The target is a BMC domain-containing protein from Bacillaceae.

Target sequence: MKKHTYALGMVETIGFPAMVAAADAAAKAADVMVTTYQKADSGIVTIYIIGDVASVKSAVDVGTDTAKIVGQHRHSHVIPRPDENVIQMLFPQLTEENEKPSSQEVQESSTQEKNNRDLNKKNLQELREIAHSLEHFPLSPDEIAKTKKEELIQVIVKFQTGKGGDK

Starting minibinder: SSYRERELERMERELEATIRHARRLMRRLKRQGFNPEFYEETREGLKVTEMDLRIVRRMLREVRRRNN

In silico complex, binder last:
Amino acid sequence: MKKHTYALGMVETIGFPAMVAAADAAAKAADVMVTTYQKADSGIVTIYIIGDVASVKSAVDVGTDTAKIVGQHRHSHVIPRPDENVIQMLFPQLTEENEKPSSQEVQESSTQEKNNRDLNKKNLQELREIAHSLEHFPLSPDEIAKTKKEELIQVIVKFQTGKGGDK
Amino acid sequence: SSYRERELERMERELEATIRHARRLMRRLKRQGFNPEFYEETREGLKVTEMDLRIVRRMLREVRRRNN
């Protein structure tokens, strides 16, 4: 499998000083991305870290150590093979706007990913021709002419994978 | 009073470190692909921390003036 396999790290802290110190340290320690998703009401903040498994383990270790030095650390964990839906929820930019050179694959379908790569190589005129050739395509010719390349690719892929699977 | 000055100096250093971490994190969040909620949360916390630092520095100046 050639896809970039993501691991997911978590560092749970209490308070702003511990949170920013842990996030800063983790992001510096390895090639990872960091985010939050949801604020806890009691001042608990969970930092989510994504990258390859070795990078995530290193970032979580450093982030945890930093959080303990600076303030209140609650919990840390690494999920080596997180559910793709969790990745999509926490890091939507990776599934839509991944500009890193990788063949990161979503668990949904390798066929869908392969179609996306092939369509990305085509220019906008070629994509419009493909859209016009698809029966029952959800966009009218006027809408196809107004749709940006990346959006048109998404509609084509969803149409081909979602409609082709129906009974 | 010397004890109070040392405690305020410790608080100052801790606030300064938090500010450095927050500013670096904000720069990285901009480069990685912006998460507006996380960025804004960090920005708000940074503003509060900067205010706390100004207060501590004012208290330090007052304590040092009394010791001189």

All structures and binding effects here come from modeling, and none has been tested experimentally.

The first mutant combined T18→I, Q32→N and F38→G. The binder's T18 had rested on target F16 and P17, Q32 had touched target M33 and hydrogen-bonded to the V34 backbone, and F38 had lain against target M19, T35 and T36. With these substitutions, predicted affinity was lower. I18 kept its partners and N32 found a backbone hydrogen bond to target Q93, but glycine surrendered nearly all of the ring's packing, the likeliest cost.

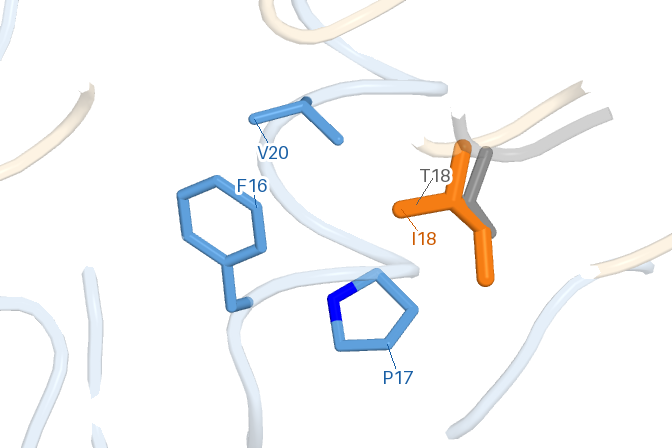
T18→I beside target F16, P17 and V20, with the old side chain gray, the new one orange and the target blue. Only one of the repeated predictions is pictured each time, with dashes for its possible hydrogen bonds; the text counts only contacts that most of the models share.

R24→L and R28→K altered the first helix. R24 had formed a salt bridge with target D24, close to the like charge of target K28, and R28 had bonded to the target's A27 backbone. This mutant was predicted to bind more tightly and became the best design so far. L24 lay against target D24 and K28, while the binder's new lysine reached the target's V32 backbone. Either that bond or relief of charge repulsion may have helped.

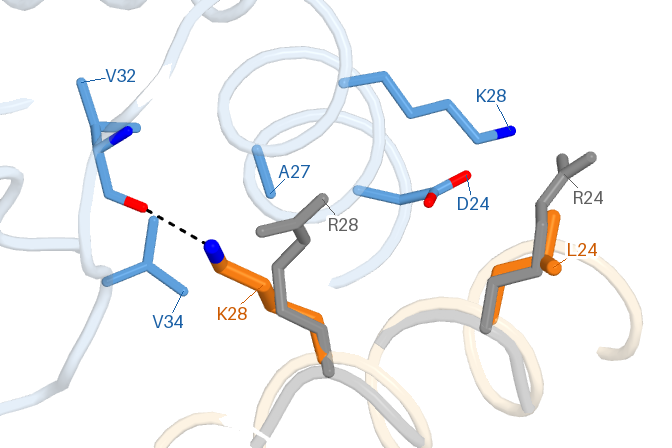
R24→L and R28→K near target D24, A27, K28 and V32.

On that new background, E41→K and L46→V changed the second helix, where both residues had only grazed target F16, and E41 also T36. We would expect far weaker binding from this pair. The replacements still brushed F16, and binder Q32 lost its backbone hydrogen bond, but these contacts hardly explain so large a drop.

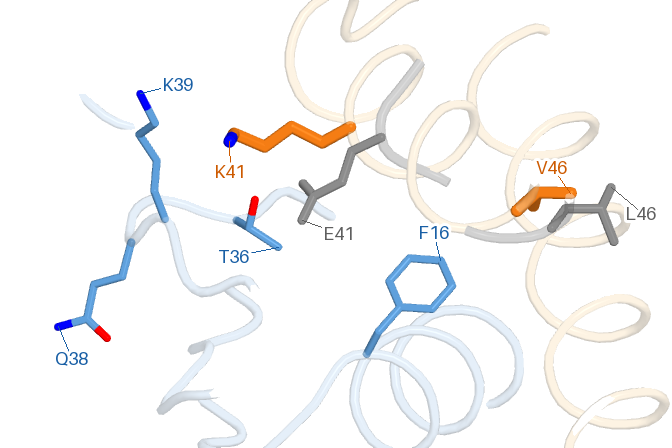
E41→K and L46→V near target F16, T36 and K39.

L24→R came with F34→H in the binder's loop. L24 had touched target D24 and K28, and F34 had sat against target M33, F91 and Q93. The pair was expected to weaken the complex greatly. The salt bridge returned, but H34 kept only M33, and binder Q32 lost its hold on the target. A smaller, more polar ring probably suited this largely hydrophobic patch poorly.

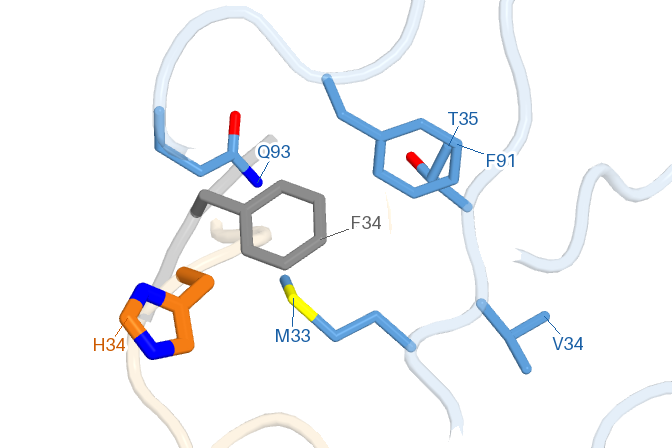
F34→H among target M33, F91 and Q93.

L24→R was then paired with H21→Y. Besides the leucine's contacts, this replaced a histidine that touched target V20, A21 and D24 and hydrogen-bonded to D24. Modeled affinity fell below that of the best design so far. Y21 reached further, to target T66 and V70, but lost the hydrogen bond, and R24 again sat between opposite charges. The added surface apparently did not compensate.

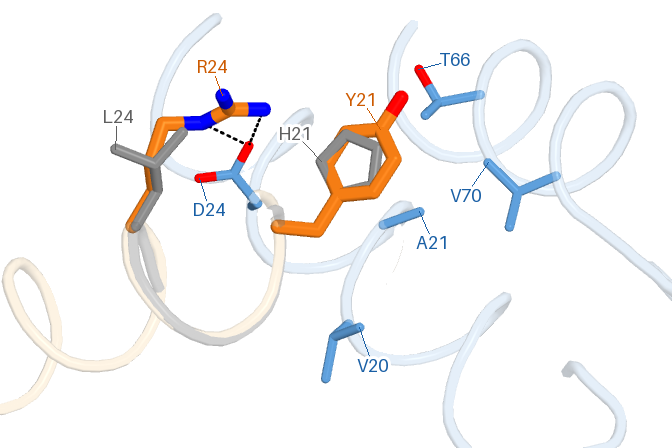
H21→Y and L24→R near target V20, D24, T66 and V70, with the old binder superposed on the new pose.

F34→Y, E41→A and L46→Q changed the loop residue on target M33, F91 and Q93 and the two residues skirting F16. The mutant was predicted to bind less tightly. Y34 merely brushed Q93, the other two stayed peripheral, and binder K28 lost its backbone bond. The loosened loop packing may account for the decline.

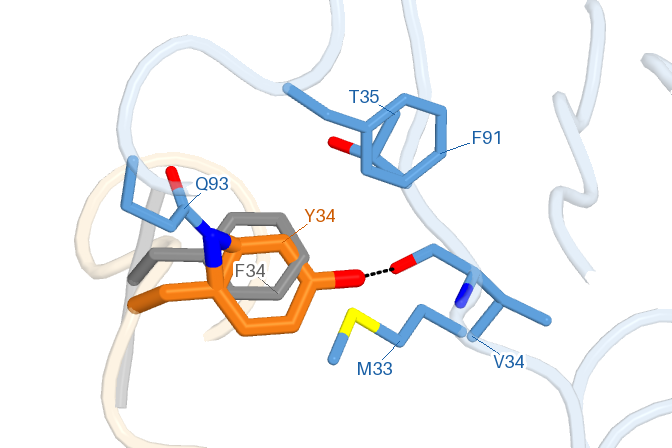
F34→Y beside target M33, F91 and Q93.

Next came A22→V, L29→F and F38→Y. A22 had fitted against target F16 and V20, L29 had grazed V34, and F38 had covered M19, V34, T35 and T36. Here we would expect much weaker binding. No reliable pose emerged, so there were no contacts to read. All three side chains grew, and crowding is plausible.

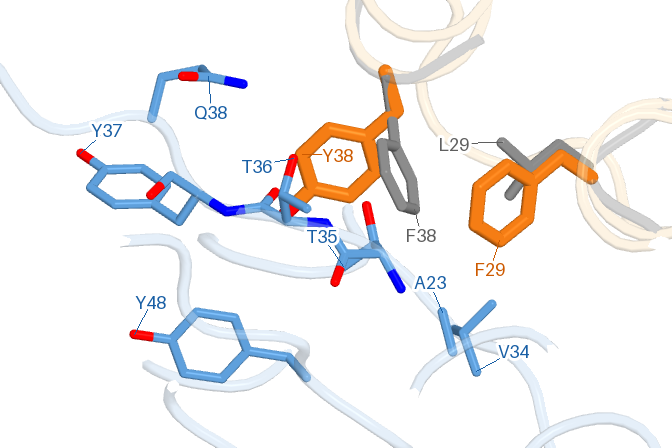
F38→Y and L29→F near target V34, T35 and T36, with the mutant superposed on the earlier pose.

T18→V and F38→V put valines where threonine had met target F16 and P17 and phenylalanine had spanned M19 and V34 through T36. They were expected to destabilize the complex severely, and the binder could not be placed with confidence. Since I18 had preserved the local contacts earlier, I would suspect the lost ring at 38.

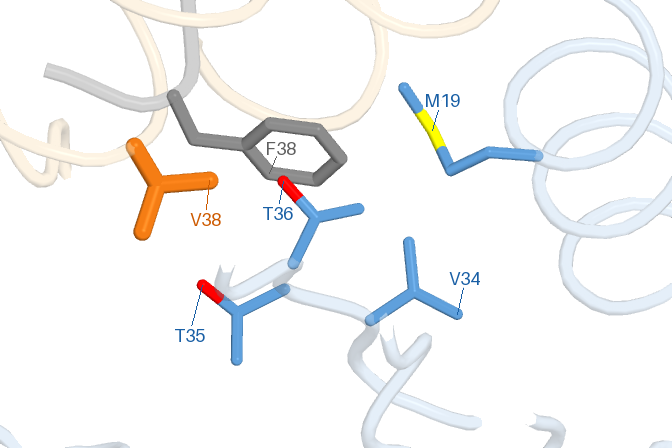
F38→V beside target M19, V34, T35 and T36.

L29→V shortened a side chain at the edge of target V34, while F34→W enlarged the one on M33, F91 and Q93. After these substitutions, computed affinity was lower. V29 made no lasting contact, and W34 lay on target A27, M33 and V34, abandoning F91 and Q93. The indole perhaps did not fit the original site.

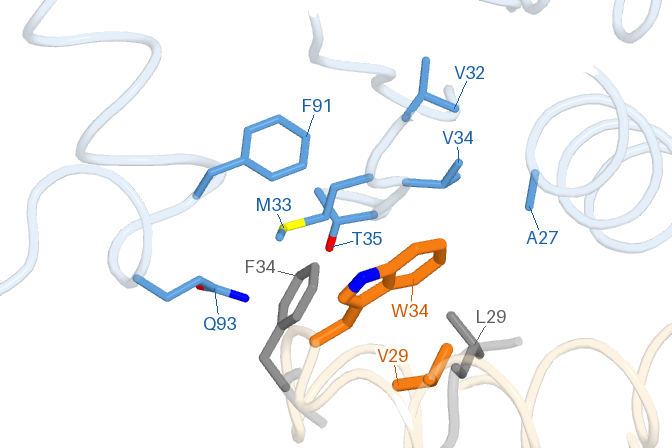
F34→W and L29→V near target A27, M33, V34, F91 and Q93.

T18→P and K28→Q replaced the binder's contact with target F16 and P17 and its lysine on A27 and the V32 backbone. This mutant was predicted to bind far less tightly, with no trustworthy pose. Proline within a helix removes a backbone hydrogen bond and could have distorted it, though the lost lysine may also have mattered.

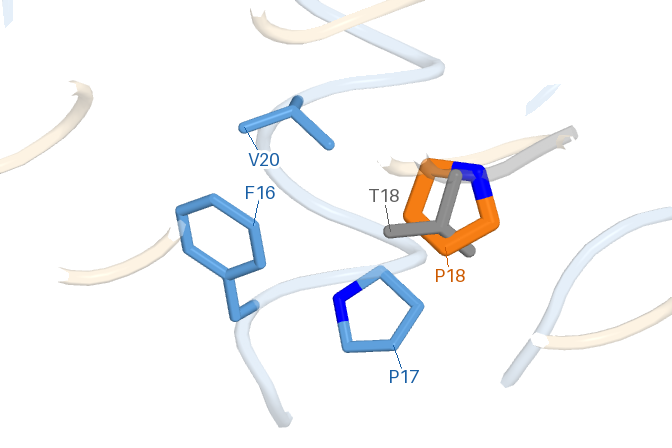
T18→P beside target F16, P17 and V20.

L24→Q and L29→V exchanged two leucines, one on target D24 and K28, the other just reaching V34. We would expect binding on par with the best design so far, which was retained. Q24 still touched target K28, and V29 drew clear of the target. Neither leucine seemed essential, which shifts suspicion for the earlier L29→V mutant toward W34.

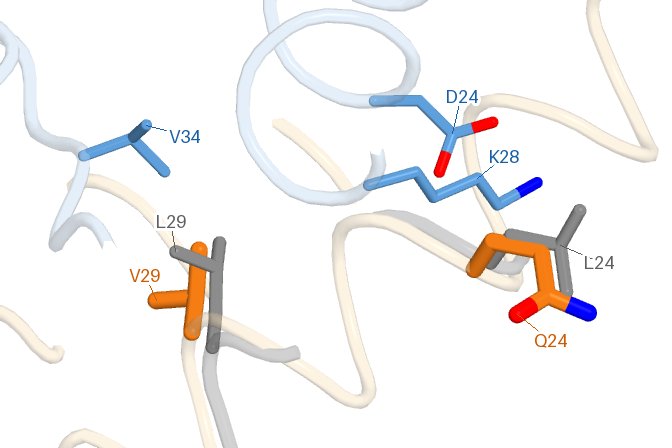
L24→Q and L29→V near target D24, K28 and V34.

H21→R, Q32→W and E41→D followed. H21 had contacted target V20, A21 and D24, Q32 had held M33 and the V34 backbone, and E41 had been marginal. Together they were expected to strengthen the complex, and all three were carried forward. R21 lay along target A21 and D24, W32 covered M33 and V34, and D41 met K39. Several hydrogen bonds disappeared, so aromatic packing and complementary charges may have outweighed them, though no substitution was isolated.

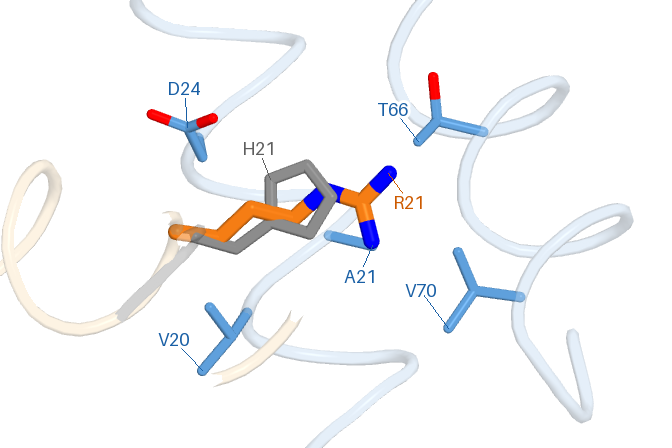
H21→R near target V20, A21 and D24.

In this design, L24 only skimmed target D24 and K28, and L29 skimmed V34. After L24→F and L29→R, predicted affinity was far lower, and the model settled on no convincing pose. Both mutants that enlarged position 29 had ended this way, hinting at limited room, although each carried other changes.

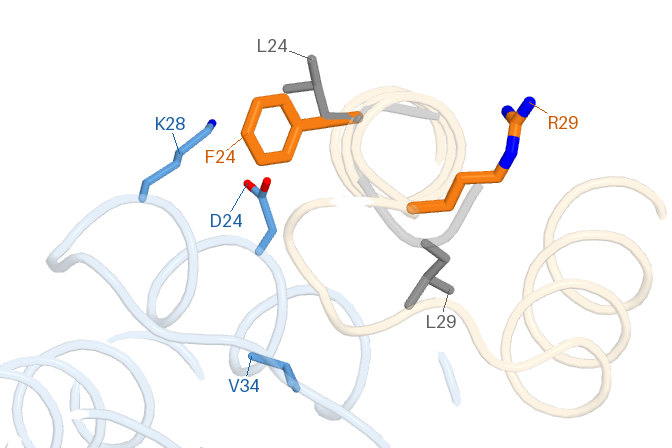
L24→F and L29→R near target D24, K28 and V34, with the mutant superposed on the earlier pose.

A22→S, F34→I and T42→V altered the residues lying, respectively, on target F16 and V20, on T35, F91 and Q93, and on F16. The mutant was predicted to bind about as tightly as the best design so far and was not kept. S22 loosened its contacts, V42 stayed on F16, and I34 fitted against M33, F91 and Q93. The loop evidently did not need an aromatic ring.

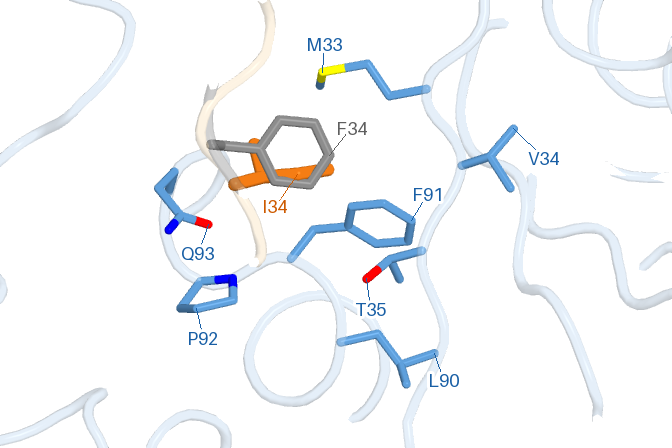
F34→I among target M33, F91 and Q93.

A22→S reappeared with F34→Y and L46→W, again changing the alanine on target F16 and V20 and the loop phenylalanine, plus a leucine near F16. We would expect this mutant to bind far more weakly. The pose shifted, although Y34 touched target M33, F91 and Q93 and bonded to the V34 backbone. S22 kept only F16, which W46 scarcely reached. Serine had been tolerated before, so the bulkier substitutions seem likelier causes.

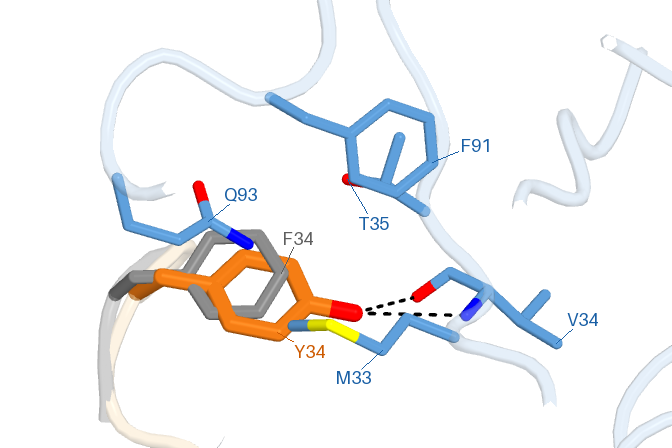
F34→Y near target M33, V34, F91 and Q93, with the old binder superposed on the new pose.

L24→R, F34→I and I55→E replaced the leucine skimming target D24 and K28, the phenylalanine on T35, F91 and Q93, and an isoleucine with no lasting target contact. The combination was expected to strengthen the complex and was kept. R24 restored the salt bridge despite nearby target K28, I34 settled on M33, F91 and Q93, and binder W32 extended to target A27. E55 remained off the interface. The salt bridge and loop packing may both have contributed, and the earlier losses with R24 could have reflected its companion substitutions.

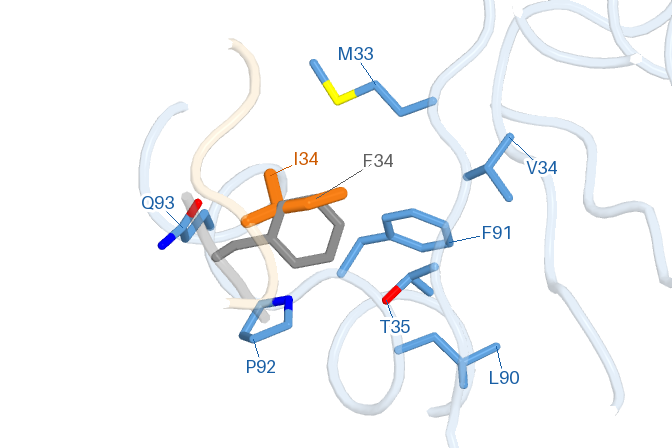
F34→I beside target M33, T35, F91 and Q93.

That mutant was the best overall, with a confidently modeled interface and predicted binding far stronger than the start's. It carried H21→R, R28→K, Q32→W, F34→I, E41→D and I55→E, with arginine back at 24.

Final sequence: SSYRERELERMERELEATIRRARRLMRKLKRWGINPEFYEDTREGLKVTEMDLREVRRMLREVRRRNN

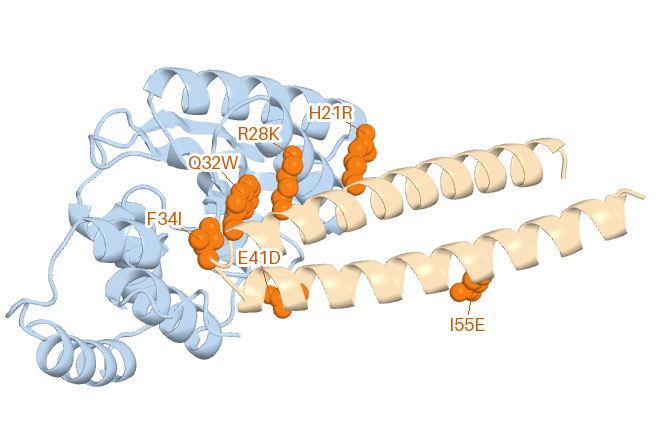
The final complex, target pale blue and binder pale orange, with side chains that differ from the start as orange spheres.

The predictions favored a binder that covers the target's hydrophobic surface with closely fitted side chains. Target F16 was met by small residues at binder positions 18, 22 and 42, and A23 by L25. F38 spanned target M19 and V34 through T36, and every mutant replacing it fared worse. Tryptophan at 32 suited target A27, M33 and V34, while isoleucine or phenylalanine at 34 suited M33, F91 and Q93. Polar contacts completed the interface, with arginines at 21 and 24 beside target D24, lysine at 28 on the A27 backbone, and N35 bonding to T35 and T36. Position 24 also accepted leucine or glutamine.

The models argued against histidine, tyrosine or tryptophan at 34, extra bulk at 29, proline in the first helix and, more tentatively, lysine at 41 near target K39. Because substitutions always came in groups, each of these preferences remains an inference.